User: The target is the ribosomal silencing factor RsfS, from the Bacteroidota/Chlorobiota group.

Target sequence: MTQSELPSIPQRSGSEKRATNNPSTALAASAMDAALDKKARDVVVMDLRGISGVADFFVLCTGDSDVQIKAIAESVRGDIRSKYKEKPWHVEGLDHLQWVLLDYVDVVVHVFAEGRRSFYELERLWGDAEIGTVSSEGSSADIPFLQSPAARAVRHGD

Starting minibinder: RISKFLRYLLLFIEFAVRRIKRIVEEEEEDDDDDDDSSFKSSKLLKAFIIAFIYLFKFFNNPKNDPGYFYYFEQFQSAIKKLNQ

Co-folded model of the target and the binder:
């Protein structure tokens, strides 16, 4: 379908003007690993490039308690701040700890309580996205499309 | 620079469209056709009306009060009730 050849207005191509800006794959990988450090369950990354104009990736994970959900969110924020010196552009949900959103513009991190994870079913709604899943024993390194965005684009042409 | 309002309005629109698409897919997966097709069309029409109502409310509350999650949750709750 060629209507998207000049759609276009995903803000993504212009974001490079943040000069030493870290690639969105690096932010997504860091978020996944930081969540795993706090034993988040069902850690998933969704590749939204080409199917959504609002972000490059969603990172989803689940915590089993308010305390763990807060710990996961703080781990993600701390890790990205320490490694990449970036703060979330917007944060929502910290007052209730049922659905915490950490919005880094190119990457949106969702930390859910179990009931809210199943209530919203985001990965089913974006079922056309390529999804990477990592086990508690793995890491973001297991996710091919986070390692080589250019290689993924070539592969997509299959 | 895109505003927070526009960003989350666009996300809400995409969420709503995909939720309605899910309803259609679930009805197509039903192997029992005893239900009246007009009943299934009515559920789809109700879902569309619910999406329009909350999109309109979202658009008319650009100050982000009471927060962006409110509209996602209210829409999703209303959609879930269609299966009752």
């Amino acid at each position: 379908m060629t209507q998207s050849e000049l759609p276009s207005i995903p803000q993504r191509s212009g974001s490079e003007k943040r000069a030493t800006n870290n690639p969105s794959t690096a932010l997504a990988a860091s978020a996944m690993d930081a969540a795993l450090d706090k034993k988040a369950r069902d850690v998933v990354v969704m590749d939204l490039r080409g199917i959504s104009g609002v972000a490059d990736f969603f990172v989803l994970c689940t915590g089993d308690s308010d305390v763990q959900i807060k710990a996961i969110a703080e781990s993600v924020r701390g890790d990205i701040r320490s490694k990449y010196k970036e703060k979330p552009w917007h944060v929502e949900g910290l007052d209730h700890l049922q659905w915490v959103l950490l919005d880094y513009v190119d990457v949106v991190v969702h930390v859910f309580a179990e009931g809210r994870r199943s209530f919203y079913e985001l990965e089913r709604l974006w079922g056309d996205a390529e999804i990477g899943t990592v086990s508690s024993e793995g890491s973001s390194a297991d996710i091919p499309f986070l390692q080589s965005p250019a290689a993924r684009a070539v592969r997509h042409g299959d | 620079r895109i505003s927070k309002f526009l960003r989350y309005l666009l996300l809400f629109i995409e969420f709503a469209v995909r939720r309605i698409k899910r309803i259609v897919e679930e009805e197509e997966e039903d192997d029992d056709d005893d239900d009246d097709s007009s009943f299934k069309s009515s559920k789809l029409l109700k879902a569309f009306i619910i999406a329009f109502i909350y999109l309109f409310k979202f658009f008319n509350n650009p100050k982000n009060d009471p927060g962006y999650f409110y509209y996602f949750e209210q829409f999703q709750s209303a959609i879930k009730k269609l299966n009752q």

All structures and effects on binding here are computed predictions, not laboratory measurements.

Determine whether binding rises after changing the binder's E to D at position 14.

Reply: No, predicted binding falls. In helix 1, E14 hydrogen-bonds to and rests against the target's S52 and W126. Aspartate keeps those bonds but loses the packing on S52, probably because it is shorter. Binder R19 also loses its hydrogen bond to the target's Y120 backbone. The starting design remains the running best.

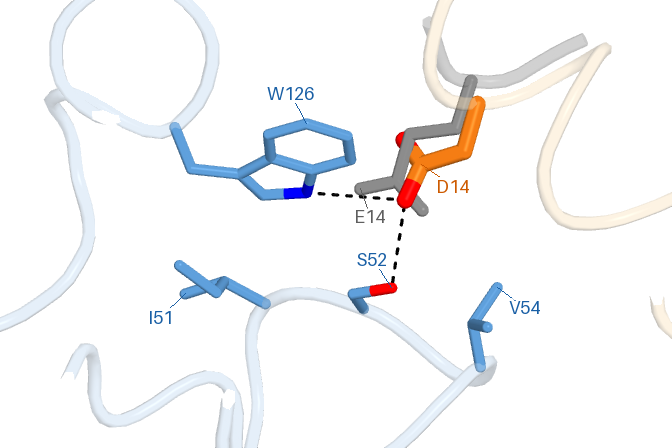
E to D at position 14, with the old side chain gray, the new one orange, and target I51, S52, V54 and W126 blue. These views use one predicted model apiece and draw its polar contacts as dashes; a bond that most other predictions lack is treated as absent in the text.

User: Does V to E at position 17 reduce binding to the target?

Reply: Yes, it sharply reduces predicted binding and is dropped. V17, in helix 1, has no steady target contact, yet the variant cannot be placed reliably. Contacts do not explain this; the charge may disturb the binder's own fold.

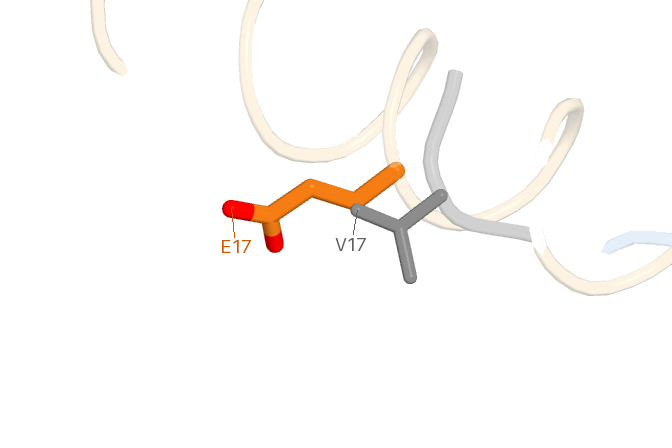
V to E at position 17, with no target residue close enough to draw.

User: Does F to Q at position 69 hurt binding?

Reply: Yes, it badly hurts modelled binding, so F69 stays. This helix 3 residue lies against the target's E92, W99 and L101, and its backbone hydrogen-bonds to E92. With glutamine, no dependable binding arrangement emerges, suggesting that a polar amide suits this largely hydrophobic patch poorly.

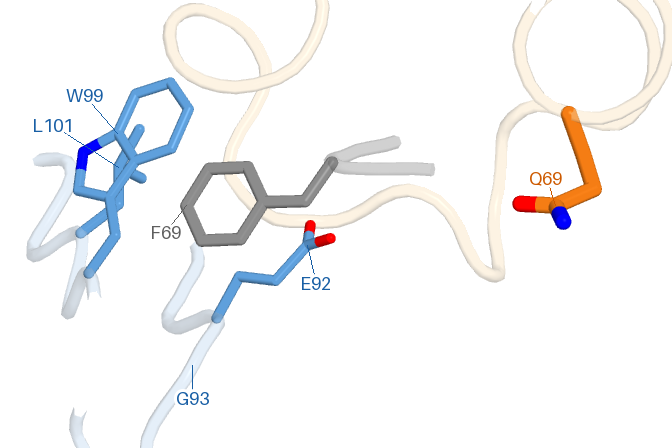
F to Q at position 69, overlaid on the earlier pose, with target E92, G93, W99 and L101.

User: Determine whether binding rises after combining R to D at position 19, R to Y at position 22 and F to K at position 69.

Reply: No, predicted binding falls steeply, and none is kept. In helix 1, R19 forms a salt bridge with target E121, while R22 sits near the like-charged target R124. The variant's placement is uncertain. Aspartate could repel E121, and lysine brings charge to the hydrophobic patch, but no single substitution can be blamed.

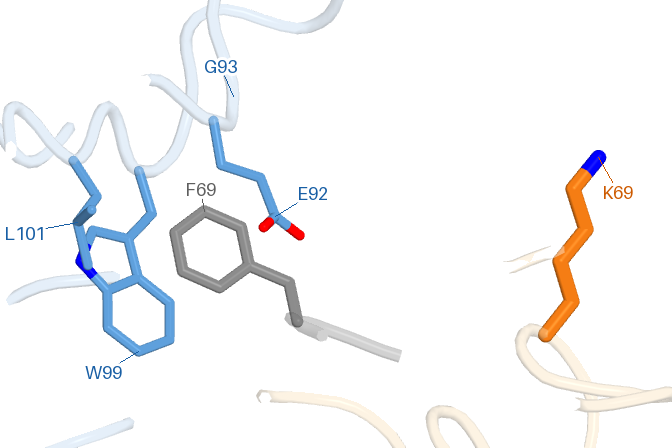
F to K at position 69, overlaid on the earlier pose, with target E92, G93, W99 and L101.

User: Does R to W at position 19 reduce binding?

Reply: Yes, it reduces computed binding, so R19 stays. Tryptophan still touches target L125 but gives up the salt bridge to E121 and the hydrogen bond to Y120's backbone. Binder R22 takes over E121, and binder Q76 and K80 gain bonds to the target backbone, apparently without making up the loss.

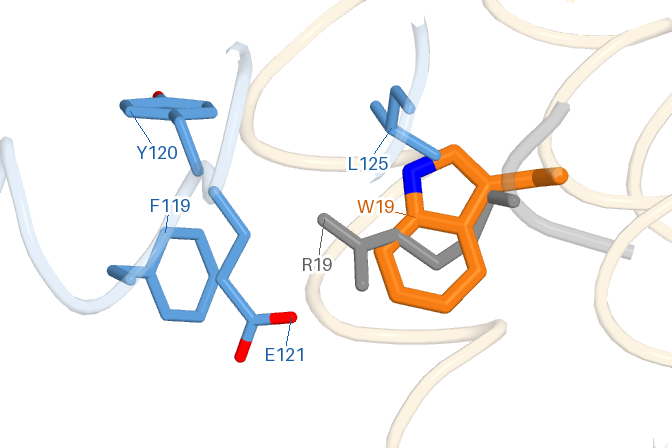
R to W at position 19, with target F119, Y120, E121 and L125.

User: Does F to A at position 15 hurt binding?

Reply: Yes, it is predicted to hurt severely and is discarded. From helix 1, F15 nestles among the target's Y120, L122, L125 and W126. Alanine probably leaves that hydrophobic space unfilled, and the binder has no clear position on the target.

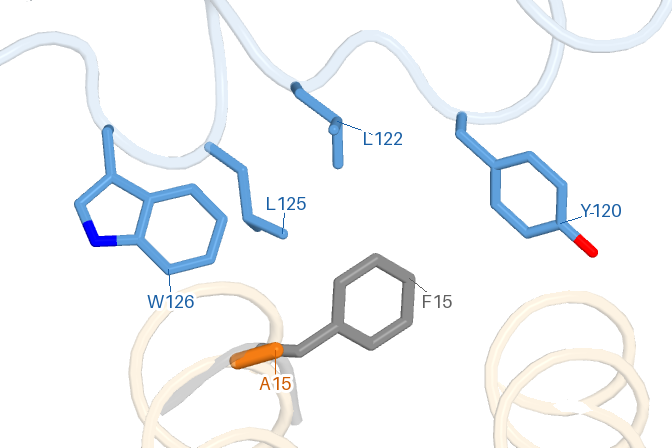
F to A at position 15, with target Y120, L122, L125 and W126.

User: Determine whether binding rises after L to I at position 44.

Reply: Yes, predicted binding rises, making this the running best. Neither side chain steadily touches the target from helix 2. Binder R18 gains a hydrogen bond to the backbone of target I51, so the benefit may be indirect, perhaps through altered packing between the binder's helices.

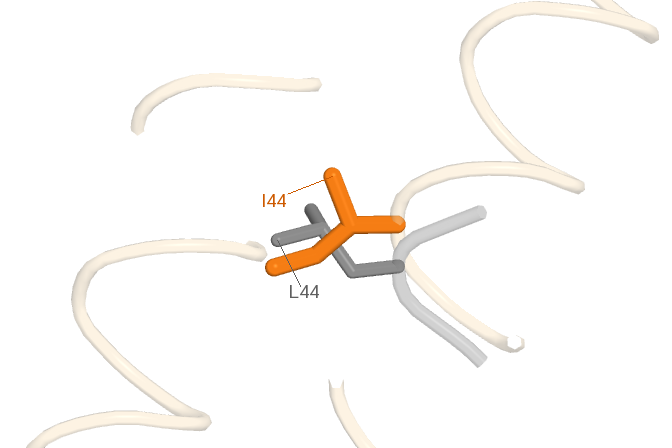
L to I at position 44, with no target residue near enough to show.

User: Does F to Y at position 15 reduce binding?

Reply: No, modelled binding roughly holds. Tyrosine still meets the target's L122, L125 and W126, and trades packing on Y120 for a hydrogen bond to its backbone. Binder E14 and Q76 lose packing on target S52 and Y120, respectively. Either ring seems to fill the site, and the running best keeps F15.

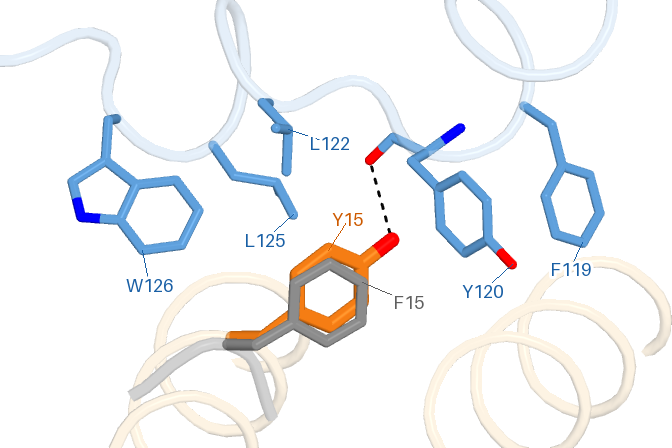
F to Y at position 15, with target F119, Y120, L122, L125 and W126.

User: Does F to L at position 69 hurt binding?

Reply: No, it is predicted to help, and joins I44 in the running best. Leucine preserves the backbone bond to target E92 and the packing against E92, W99 and L101, while binder F72 now reaches W99. A smaller hydrophobic side chain may satisfy the patch while making room for its neighbour.

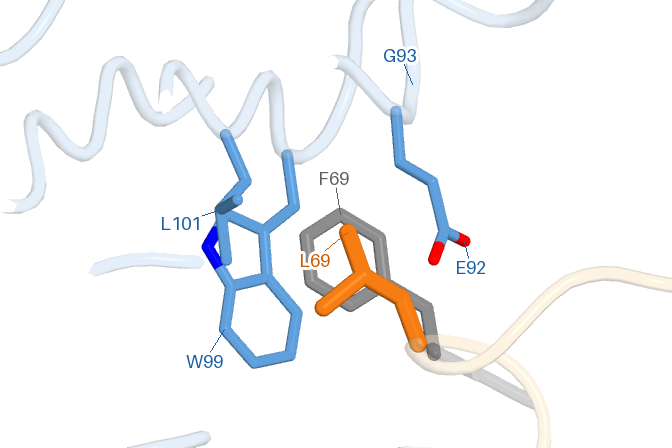
F to L at position 69, with target E92, G93, W99 and L101.

User: Determine whether binding rises after K to S at position 80.

Reply: No, computed binding stays about flat, and K80 is retained. Lysine leans on target F119 from helix 3, whereas serine only grazes it. Binder E73 gains contact with target W99, so the loss may be minor or offset.

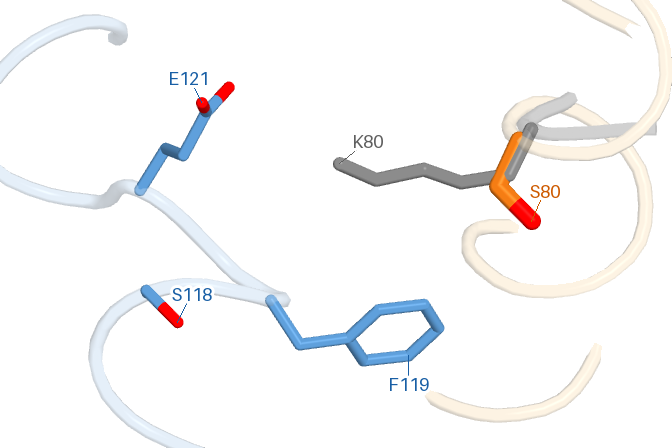
K to S at position 80, with target S118, F119 and E121.

User: Does F to M at position 15 reduce binding?

Reply: Yes, it reduces predicted binding and is not kept. Methionine reaches the target's L125 and W126 but no longer Y120 or L122. Binder Q76 also lets go of target F119, although binder E73 and K80 gain contacts. A flexible chain seems to cover this site less well than an aromatic ring.

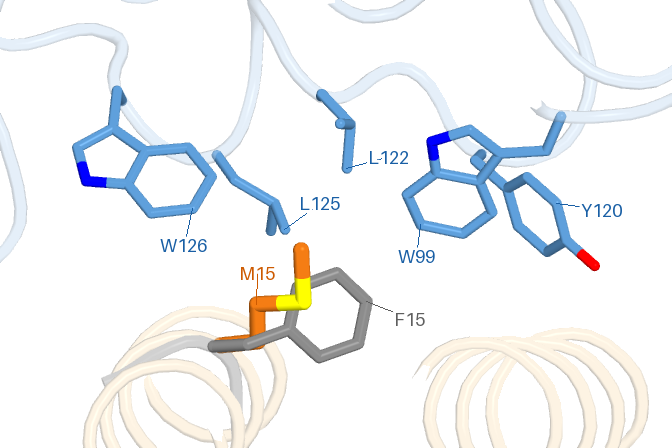
F to M at position 15, with target W99, Y120, L122, L125 and W126.

User: Does R to Y at position 18 hurt binding?

Reply: Yes, expected binding suffers greatly, so R18 stays. This helix 1 arginine hydrogen-bonds to the target backbone at I51 and L125, lies against L125 and W126, and pairs with D128. Tyrosine lacks that charge and bonding pattern, which may be why no reliable complex emerges.

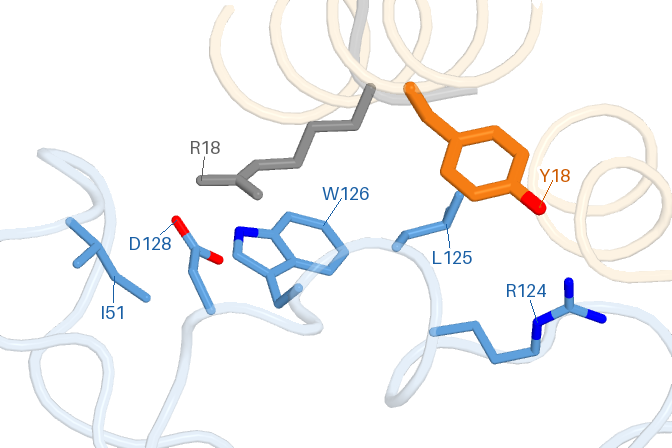
R to Y at position 18, overlaid on the earlier pose, with target I51, R124, L125, W126 and D128.

User: Determine whether binding rises after Y to F at position 68.

Reply: No, modelled binding falls, and Y68 remains. The backbone bond from helix 3 to target E92 survives, but the ring's packing moves from the target's H90 and E92 to L101. The hydroxyl may help position the ring, though it makes no evident hydrogen bond to the target.

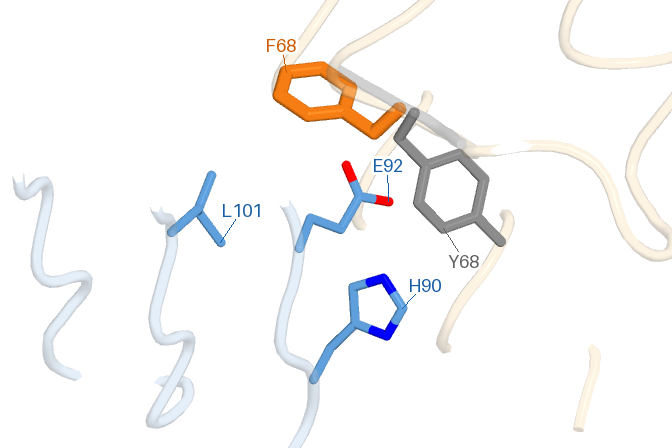
Y to F at position 68, with target H90, E92 and L101.

User: Does Q to V at position 76 reduce binding?

Reply: Yes, it greatly reduces predicted binding and is dropped. Valine, in helix 3, still touches the target's F119 and Y120 but cannot replace glutamine's hydrogen bond to the F119 backbone. Farther away, binder K4 and Y8 lose hydrogen bonds to target W89 and D103, respectively. Other contacts form, suggesting a wider, unfavourable shift of the interface.

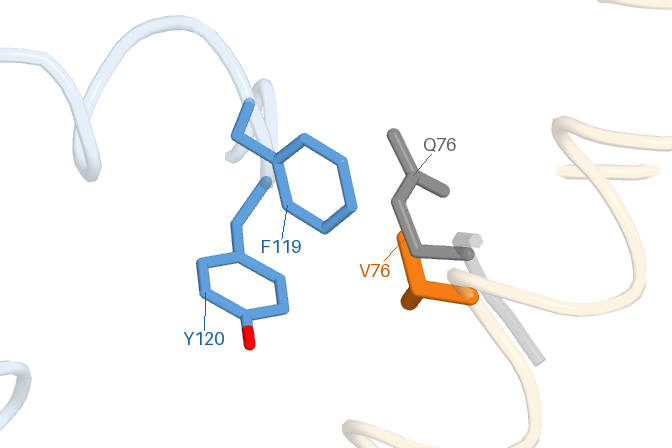
Q to V at position 76, with target F119 and Y120.

User: Does a step combining R to M at position 1, L to F at position 11 and Y to K at position 70 hurt binding?

Reply: No, it helps predicted binding, and all three enter the running best. At the binder's N-terminus, M1 rests on target W89, where arginine had no steady contact. In helix 1, F11 keeps leucine's contacts with target V54 and W126 and adds F58. Position 70, in helix 3, has no steady target contact before or after. Extra hydrophobic packing is a plausible cause, but this step isolates no substitution.

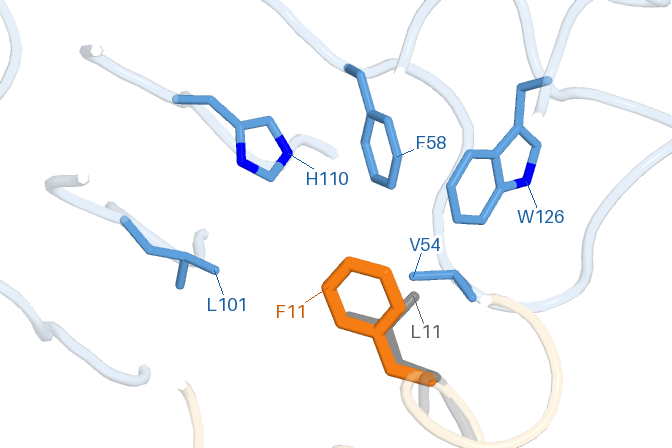
L to F at position 11, with target V54, F58, L101, H110 and W126.

User: Determine whether binding rises after V to E at position 17 on this running best.

Reply: No, predicted binding again falls steeply, and V17 stays. Valine still makes no steady target contact, and glutamate again leaves the placement uncertain, consistent with a role inside the binder.

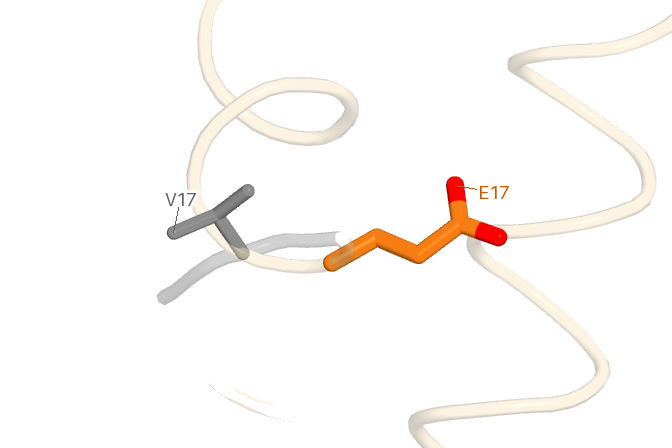
V to E at position 17, overlaid on the earlier pose, with no target residue close enough to draw.

User: Which design is best overall, and what does this target want?

Reply: The best carries M1, F11, I44, L69 and K70, and is predicted to bind far better than the start, with a confidently modelled interface.

Its sequence: MISKFLRYLLFFIEFAVRRIKRIVEEEEEDDDDDDDSSFKSSKILKAFIIAFIYLFKFFNNPKNDPGYLKYFEQFQSAIKKLNQ

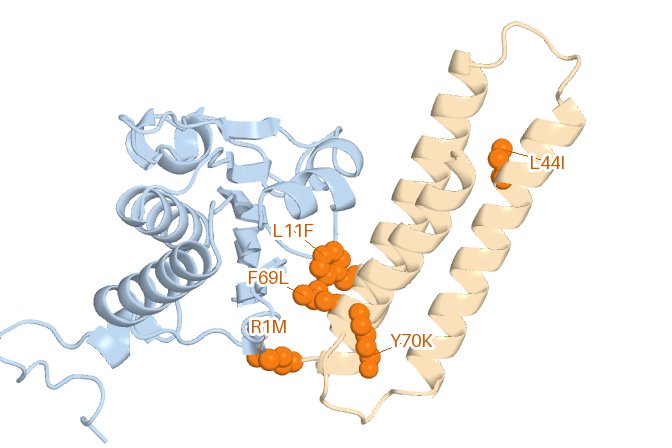
The final complex, with the target pale blue, the binder pale orange, and side chains that differ from the start as orange spheres.

The predictions favor an interface carried by binder helices 1 and 3. Helix 1 wants an aromatic ring at 15 against the target's L122, L125 and W126, arginine at 18 for target D128 and the nearby backbone, glutamate over aspartate at 14, and arginine over tryptophan at 19. Binder M1 and F11 add packing, though their support comes only jointly with K70. Binder K4, R7 and Y8 engage the target around W89 and D103 but are untested.

Helix 3 wants tyrosine at 68, a hydrophobic residue at 69 facing target W99 and L101, preferably leucine, and glutamine at 76 to bond with the target's F119 backbone. Position 80 tolerates serine. Away from the interface, the predictions favor isoleucine at 44 and valine at 17. They argue against glutamate at 17, losing the ring at 15, polar side chains at 69, and giving up the polar contacts at 18 and 76.